Fitting a nanobody to a DUF6917 domain-containing protein

A surface that mixes hydrocarbon side chains, charges and exposed backbone poses a chemical problem: a binder must cover the nonpolar parts without leaving polar groups stripped of water and unpartnered. A nanobody faced such a site on a bacterial DUF6917 domain-containing protein, where a short helix lay beside strands and loops. All structures and outcomes here were computed, and none was measured.

Target sequence: MHGESVVKYATHGTLVKVLTHRRDDRGMRLEDFASRCVRRGEIHELVTTDQRETAAGTRVDRVGFLGFAEMGCGGVLDRGDQVWIDGRPVGTVLGFDSCHFPNHYNILISVPEPVTGRDLALAPRADVRFVPAAAEPDGTTEMPEEEVEELR

Starting nanobody: QVQLQESGGGLVQAGGSLRLSCAASGNLSNVYVMGWYRQAPGKERELVAGINSRGNTNYADSVKGRFTISRDNAKNTVYLQMNSLKPEDTAVYYCAVILVSPDPRLGLKHYWGQGTQVTVSS

Computed backbone of the complex, before any changes:
Amino acid sequence: MHGESVVKYATHGTLVKVLTHRRDDRGMRLEDFASRCVRRGEIHELVTTDQRETAAGTRVDRVGFLGFAEMGCGGVLDRGDQVWIDGRPVGTVLGFDSCHFPNHYNILISVPEPVTGRDLALAPRADVRFVPAAAEPDGTTEMPEEEVEELR
Amino acid sequence: QVQLQESGGGLVQAGGSLRLSCAASGNLSNVYVMGWYRQAPGKERELVAGINSRGNTNYADSVKGRFTISRDNAKNTVYLQMNSLKPEDTAVYYCAVILVSPDPRLGLKHYWGQGTQVTVSS
């Protein structure tokens, strides 16, 4: 993601179908591009995973399916974008899988534990937003964590 | 941290009813969904019912029409009314809460109760 701009508007959409399945051996493959252009009216699949590797071609097996979202506007989705559903942050974009191209892309969402649309009690017409990550220009050096003892 | 206290399990004859309760305490400012899962011996844990922060509910197909989930936001408590119980409903029932982290990079956090046994005799 070096050199990627975060100056963009949020892309929004709505859930058109809720999915309920979970797989431990799905076999998705992470595309080598960290971004995707989307057009209004495109329908793409939202998939959660607890895998975090971003190297191109990484196999993604542990997944929970959220559903299909229709894009309400054109935009650029980037790795690291925050995914908000019904006004609450769910996770961040890990990348994309195109195993069903040209029908749709799978938008992979990094989460601590895979969740399905059933797990979140999602409904059709839920609001979906892809919000640019906040820029942190103060290069993060690993500093002693003062909250290590109080983390619970 | 979040603590979950379940109650209401037990032994009941087929056709009977039980009401499960789960009281949540701790830092609950960002609850996304509260719900119930169950696990029978030798089977995977499965969702039974959930209710999210928008008030949407869902149910497993096997319990739809027989079970009702509800919540009391003032008490941070979720209830599962189980009617027309069948022997195949026998399982440990777990309360679950999914919270939204204030940091979107951390995503959703899952909290589980200790479980309460429900046994439906034929």

Numbering runs sequentially along each chain, following no antibody scheme. Each step modified the incumbent, the best design so far. Substituted residues belong to the binder, and their contact partners to the target.

1. Tyr32 to Lys replaced a CDR1 ring that lay against target Arg88, Leu120 and Leu122 and hydrogen-bonded to the Ile85 backbone. Scoring suggested far poorer binding. No reliable pose emerged, but a positive charge probably suited neither the leucines nor the arginine.

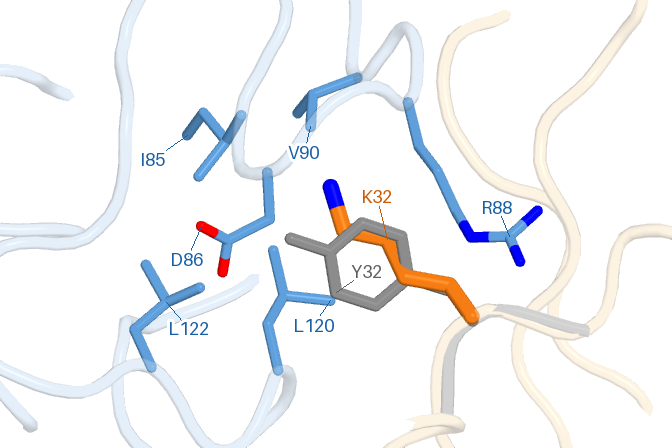
Tyr32 (gray) to Lys (orange), overlaid on the earlier pose, with target Ile85, Arg88, Leu120 and Leu122 in blue. Each close-up shows one of several predicted models, with close polar atoms joined by dashes; the text follows the consensus of the predictions, so the two can differ.

2. Asn52 to Phe and Arg54 to Asn altered CDR2, where Asn52 hydrogen-bonded to the backbone of target Leu120 and Ala121, and Arg54 touched Asp86. What the pair did to predicted binding was weaken it greatly. The pose was uncertain, and this step alone could not apportion blame.

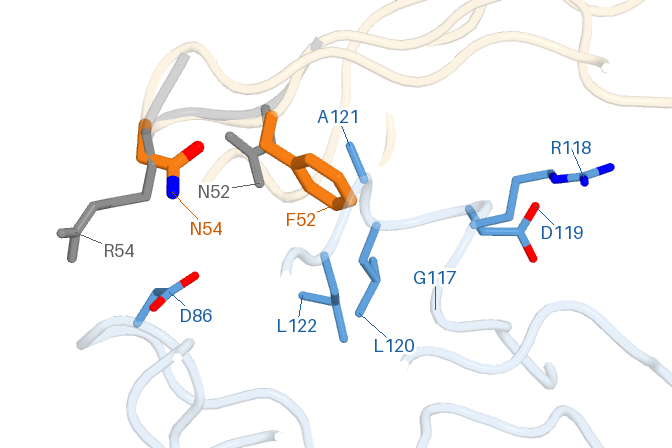
Asn52 to Phe and Arg54 to Asn, overlaid on the earlier pose near target Asp86, Leu120 and Ala121.

3. Asn52 to Phe alone removed the same backbone-binding amide. Compared with the incumbent, its predicted binding was judged far worse. Again no pose was trustworthy, but this substitution sufficed for the loss, presumably because a bulky ring could not replace the amide's hydrogen bonds.

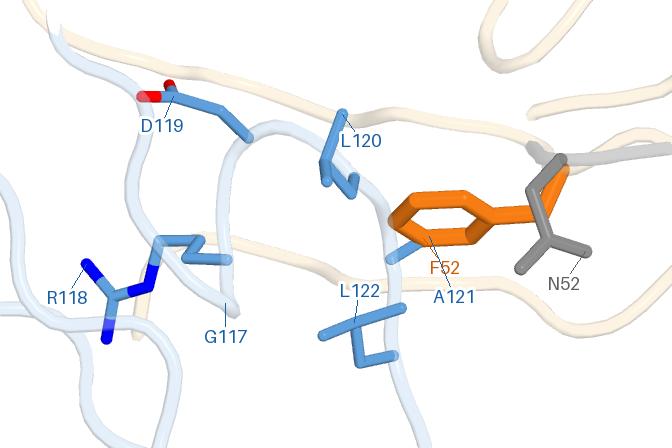
Asn52 to Phe, overlaid on the earlier pose beside target Leu120 and Ala121.

4. Ile98 to Val shortened a CDR3 side chain resting on target Leu120. In this variant, the modelled association was weaker than in the incumbent. Valine scarcely reached Leu120, suggesting that isoleucine's extra carbon filled useful space.

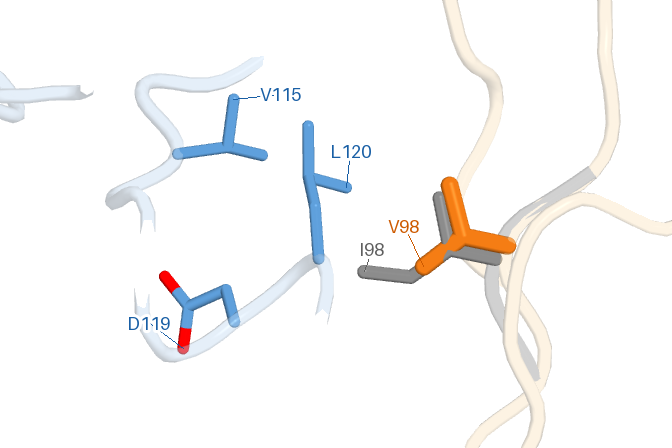
Ile98 to Val, with target Val115, Asp119 and Leu120.

5. Tyr32 to Leu and Ser53 to Leu removed the ring beside target Leu120 and Leu122 and the serine's hydrogen bond to Arg88. The variant behaved computationally as a severely compromised binder. It had no dependable pose, and either loss might have been responsible.

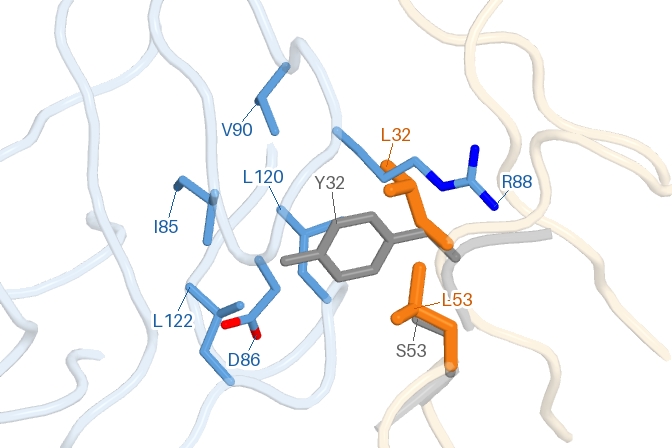
Tyr32 to Leu and Ser53 to Leu, with target Ile85, Arg88, Leu120 and Leu122.

6. Asn56 to Val changed a residue grazing target Ala121 and Ala123, while Asn58 to Asp changed one that touched Ala121 and Arg118 and hydrogen-bonded to the latter's backbone. The prediction came down to worse binding. Val56 stayed peripheral, and binder Asp58 and Asp61 formed salt bridges with Arg118. These apparently failed to repay the backbone hydrogen bonds lost at position 58 and between binder Asn52 and Leu120.

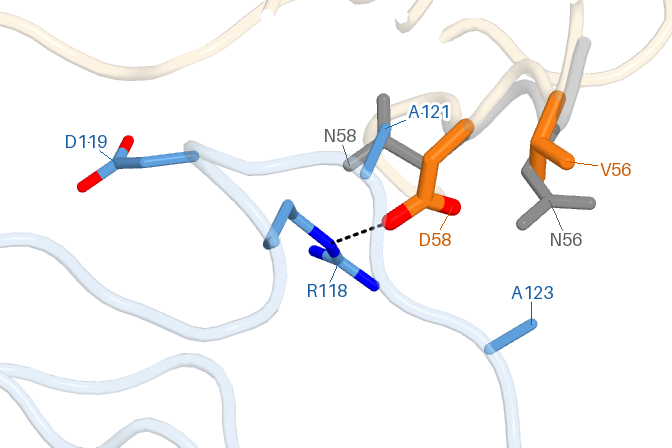
Asn58 to Asp and Asn56 to Val, with target Arg118, Ala121 and Ala123.

7. Asn58 to Arg again removed the amide that held the target Arg118 backbone. Scoring pointed to far poorer binding. No credible pose resulted, though crowding and repulsion from Arg118 were plausible causes. Since both charges had fared badly, the neutral amide itself probably mattered.

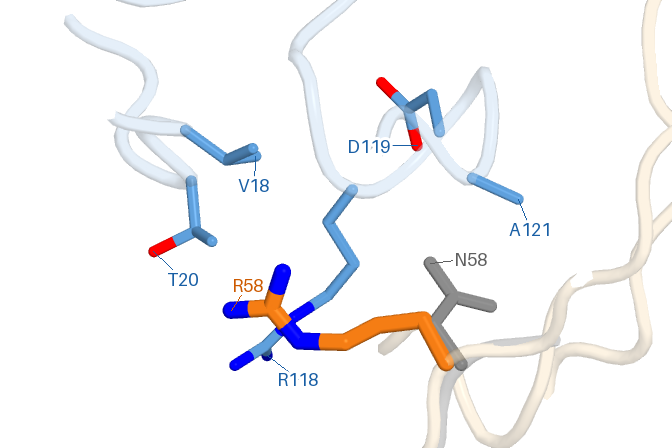
Asn58 to Arg, overlaid on the earlier pose near target Arg118, Asp119 and Ala121.

8. Tyr32 to Phe deleted the hydroxyl from the residue that hydrogen-bonded to the target Ile85 backbone. Its effect on predicted binding was to strengthen it, and the variant became the incumbent. Phe32 lost that bond but kept Arg88, Leu120 and Leu122 and added Val90. The hydroxyl may have cost more to withdraw from water than its bond returned.

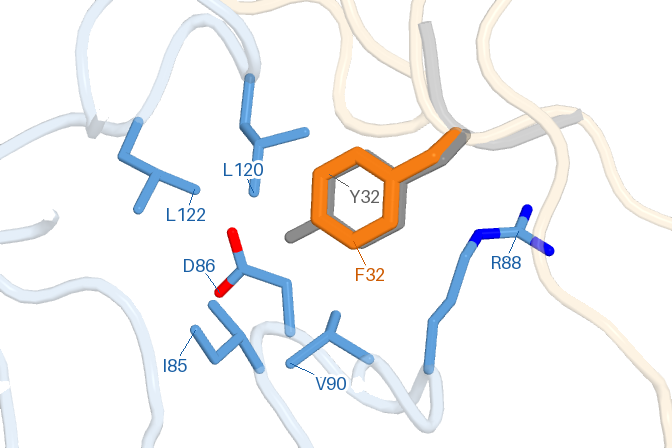
Tyr32 to Phe, with target Ile85, Arg88, Val90, Leu120 and Leu122.

9. Leu106 to Tyr and His110 to Tyr altered CDR3, where the leucine met target Met143 and Leu151 and the histidine met Glu113. Set against the incumbent, predicted binding was judged roughly equivalent, so neither was kept. Tyr106 only brushed Pro112, whereas Tyr110 touched Glu113 and Val115 and hydrogen-bonded to Asp119. Binder Ser53 lost its bond to Arg88, so gains and losses perhaps cancelled.

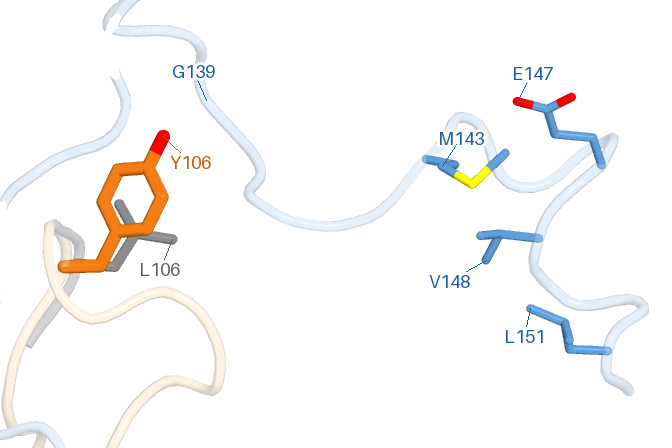
Leu106 to Tyr, with target Met143, Val148 and Leu151.

10. Val33 to Thr and His110 to Arg changed residues lying against target Leu120 and Glu113, respectively. In this variant, the computed association was stronger than in the incumbent, and both were carried forward. Thr33 kept its contact with Leu120 and hydrogen-bonded to that residue's backbone. Arg110 formed salt bridges with Glu113 and Asp119 and a hydrogen bond to the Pro114 backbone. Together these gains apparently outweighed its nearness to the positive target Arg22.

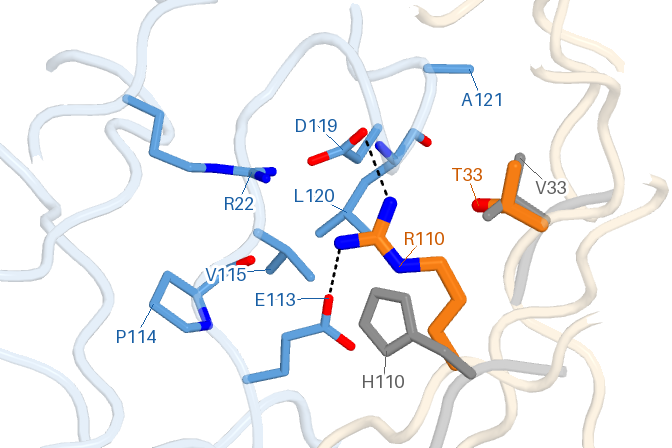
His110 to Arg and Val33 to Thr, with target Arg22, Glu113, Asp119 and Leu120.

11. Leu106 to Phe enlarged a residue that now only skimmed target Pro112. In the model, the variant behaved much like the incumbent, which stayed. The ring made equally little contact, probably explaining the indifference.

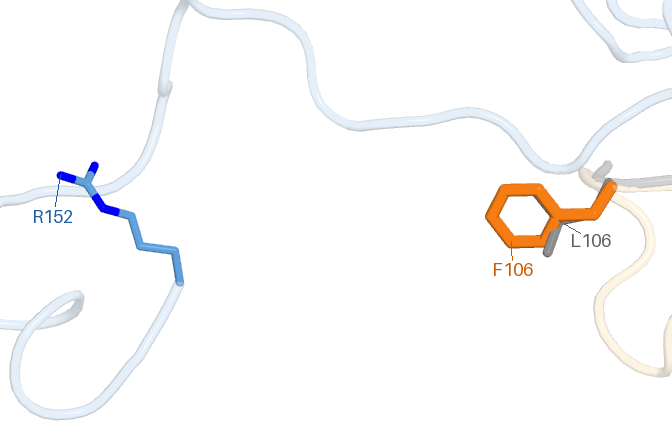
Leu106 to Phe, with target Arg152.

12. Val100 to Gln put an amide where valine had touched target Arg88 and Pro89. The upshot was about the same predicted binding, and valine remained. Gln100 kept Pro89 in a shifted pose, where binder Phe32 gained Ile85 and binder Pro104 left Gln82 and Pro89. This region seemed to tolerate some rearrangement.

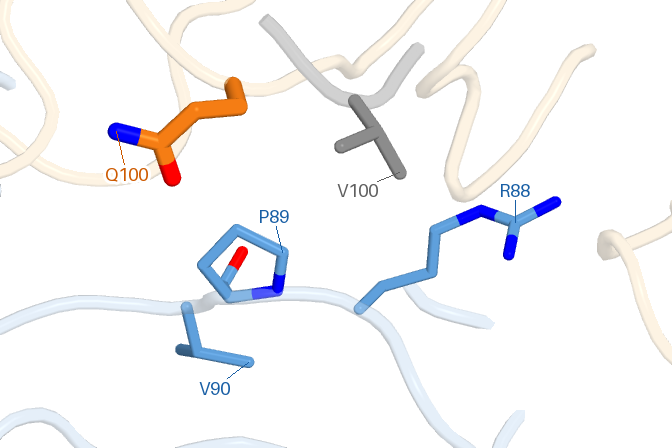
Val100 to Gln, with target Arg88, Pro89 and Val90.

13. Asn52 to Gln lengthened the side chain bonded to the backbone of target Leu120 and Ala121, and Arg54 to His replaced the partner of Asp86. Scoring the pair suggested poorer binding. Gln52 preserved the hydrogen bonds, while His54 lost Asp86 and hardly reached Arg88. That loss, or the cost of ordering a longer side chain at position 52, could have explained the decline.

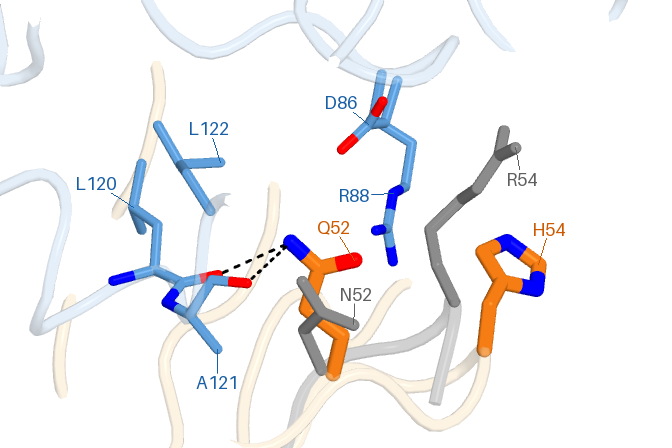
Asn52 to Gln and Arg54 to His, with target Asp86, Arg88, Leu120 and Ala121.

14. Pro104 to Ala and Leu108 to Gly trimmed CDR3. The proline had touched target Gln82 and Pro89; the leucine had lain against Val90 and Leu120, its backbone hydrogen-bonded to that of Val90. What the trimming did to modelled binding was weaken it. The pose moved, Ala104 kept only Gln82, and Gly108 made merely glancing contacts. Lost packing and a more flexible loop were likely causes.

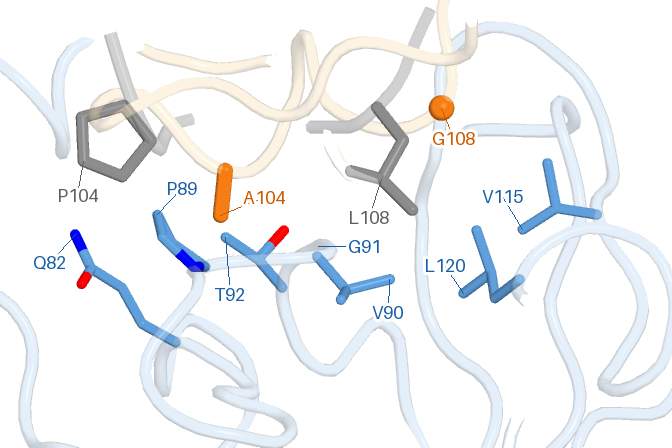
Pro104 to Ala and Leu108 to Gly, with target Gln82, Pro89, Val90 and Leu120.

15. Gly107 to Leu and Leu108 to Tyr enlarged a glycine that grazed target Val90, Gly91 and Pro112 and the leucine that held Val90 and Leu120. Against the incumbent, predicted binding was judged far worse. Leu107 scarcely met Pro112, and Tyr108 lay on Pro112, Glu113 and Val115 without the backbone bond to Val90. The pose shifted and binder Thr33 lost Leu120, suggesting that the added bulk did not fit.

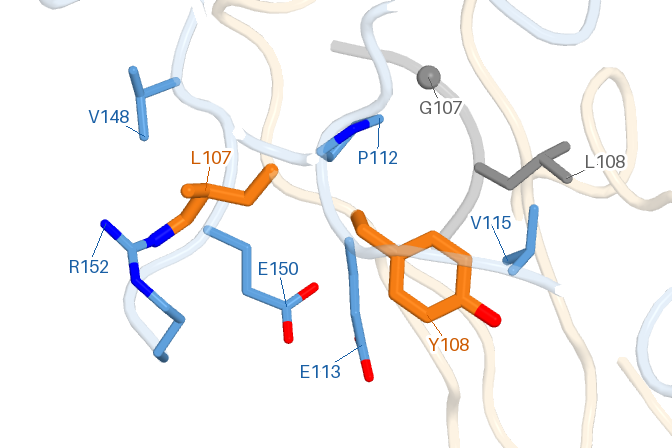
Leu108 to Tyr and Gly107 to Leu near target Pro112, Glu113 and Val115, with the old binder overlaid on the new pose.

16. Asn30 to Lys changed a residue in faint contact with target Arg88, and Phe32 to Gly removed the ring covering Arg88, Val90, Leu120 and Leu122. In this variant, the expected association was weaker than in the incumbent. Gly32 only brushed Arg88, while Lys30 brought a like charge against it. Both the vacancy and the repulsion may have contributed.

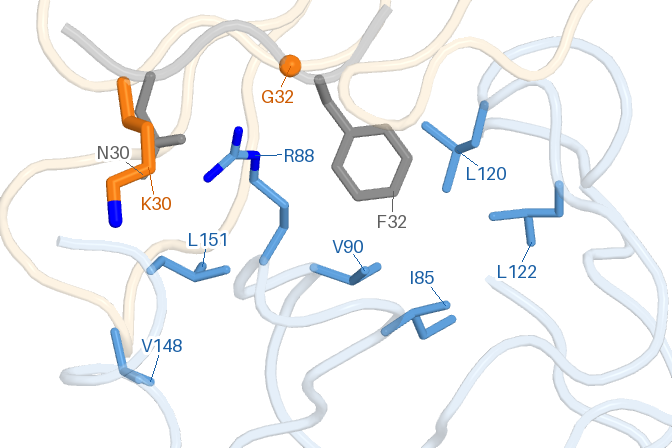
Phe32 to Gly and Asn30 to Lys, with target Arg88, Val90, Leu120 and Leu122.

17. Leu106 to Ile and Leu108 to Ile moved the branch point in one side chain skimming target Pro112 and another resting on Val90 and Leu120. The variant behaved in prediction as an improved binder and became the incumbent. Ile106 settled against Pro112, and Ile108 added Val115 to the leucine's contacts. Closer packing probably outweighed the hydrogen bond lost between binder Arg110 and Pro114, though neither substitution could be credited alone.

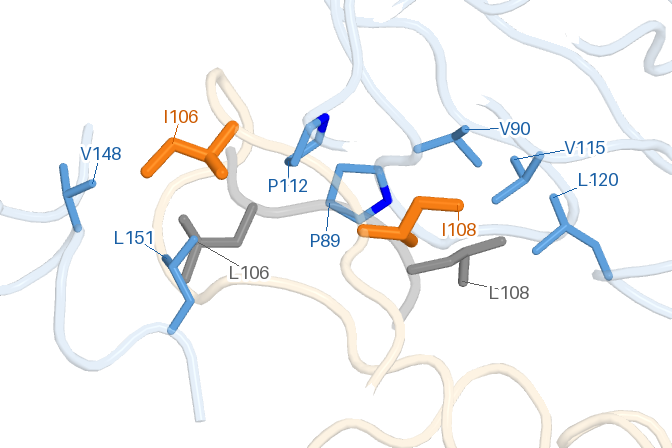
Leu108 to Ile and Leu106 to Ile, with target Val90, Pro112, Val115 and Leu120.

18. Thr33 to Ala removed the hydroxyl bonded to the target Leu120 backbone, and Ile108 to Leu reverted the residue touching Val90, Val115 and Leu120. The predicted result was about the same binding, and the incumbent stood. Ala33 still touched Leu120 without the hydrogen bond, Leu108 lost Val115, and binder Phe32 regained Val90. Neither lost contact appeared essential.

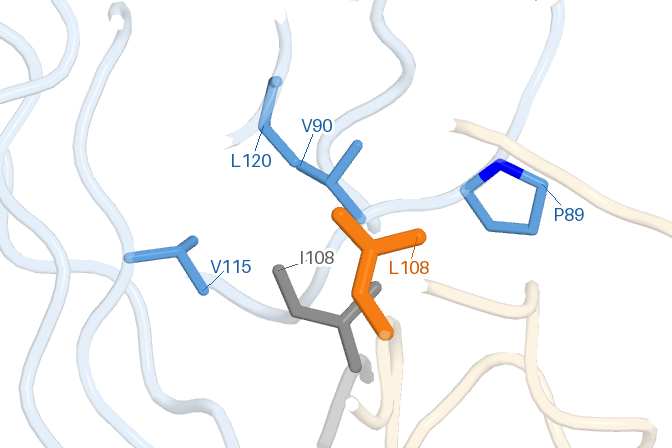
Ile108 to Leu, with target Pro89, Val90, Val115 and Leu120.

The best design came from step 17 and was predicted to bind far better than the start, with a confidently modelled interface. It carried Tyr32 to Phe, Val33 to Thr, Leu106 to Ile, Leu108 to Ile and His110 to Arg.

Final nanobody: QVQLQESGGGLVQAGGSLRLSCAASGNLSNVFTMGWYRQAPGKERELVAGINSRGNTNYADSVKGRFTISRDNAKNTVYLQMNSLKPEDTAVYYCAVILVSPDPRIGIKRYWGQGTQVTVSS

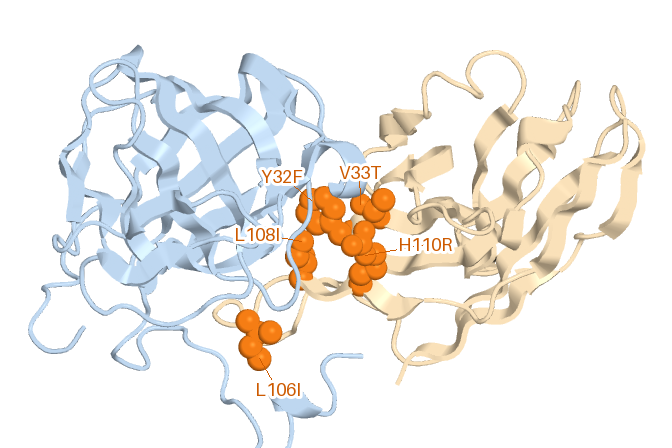
The final complex, with the target pale blue, the binder pale orange and side chains differing from the start as orange spheres.

The predictions favored a binder that surrounded target Leu120 with fitted side chains: phenylalanine at 32, a small residue such as threonine at 33, isoleucine at 98, and isoleucine or leucine at 108, whose backbone paired with target Val90. Around this core they favored binder asparagines at 52 and 58 to hydrogen-bond to the helix backbone. Arginine at 110, bridging target Glu113 and Asp119, and isoleucine at 106, against target Pro112, each belonged to a favorable pair. Binder positions 100 and 106 tolerated some variation.

The predictions argued against lysine at binder position 32, a bulky ring at 52, either charge at 58, a shorter side chain at 98, and markedly shrinking or enlarging the loop around 108. New salt bridges accompanied a predicted gain when backbone hydrogen bonds were preserved, and a loss when those bonds were given up.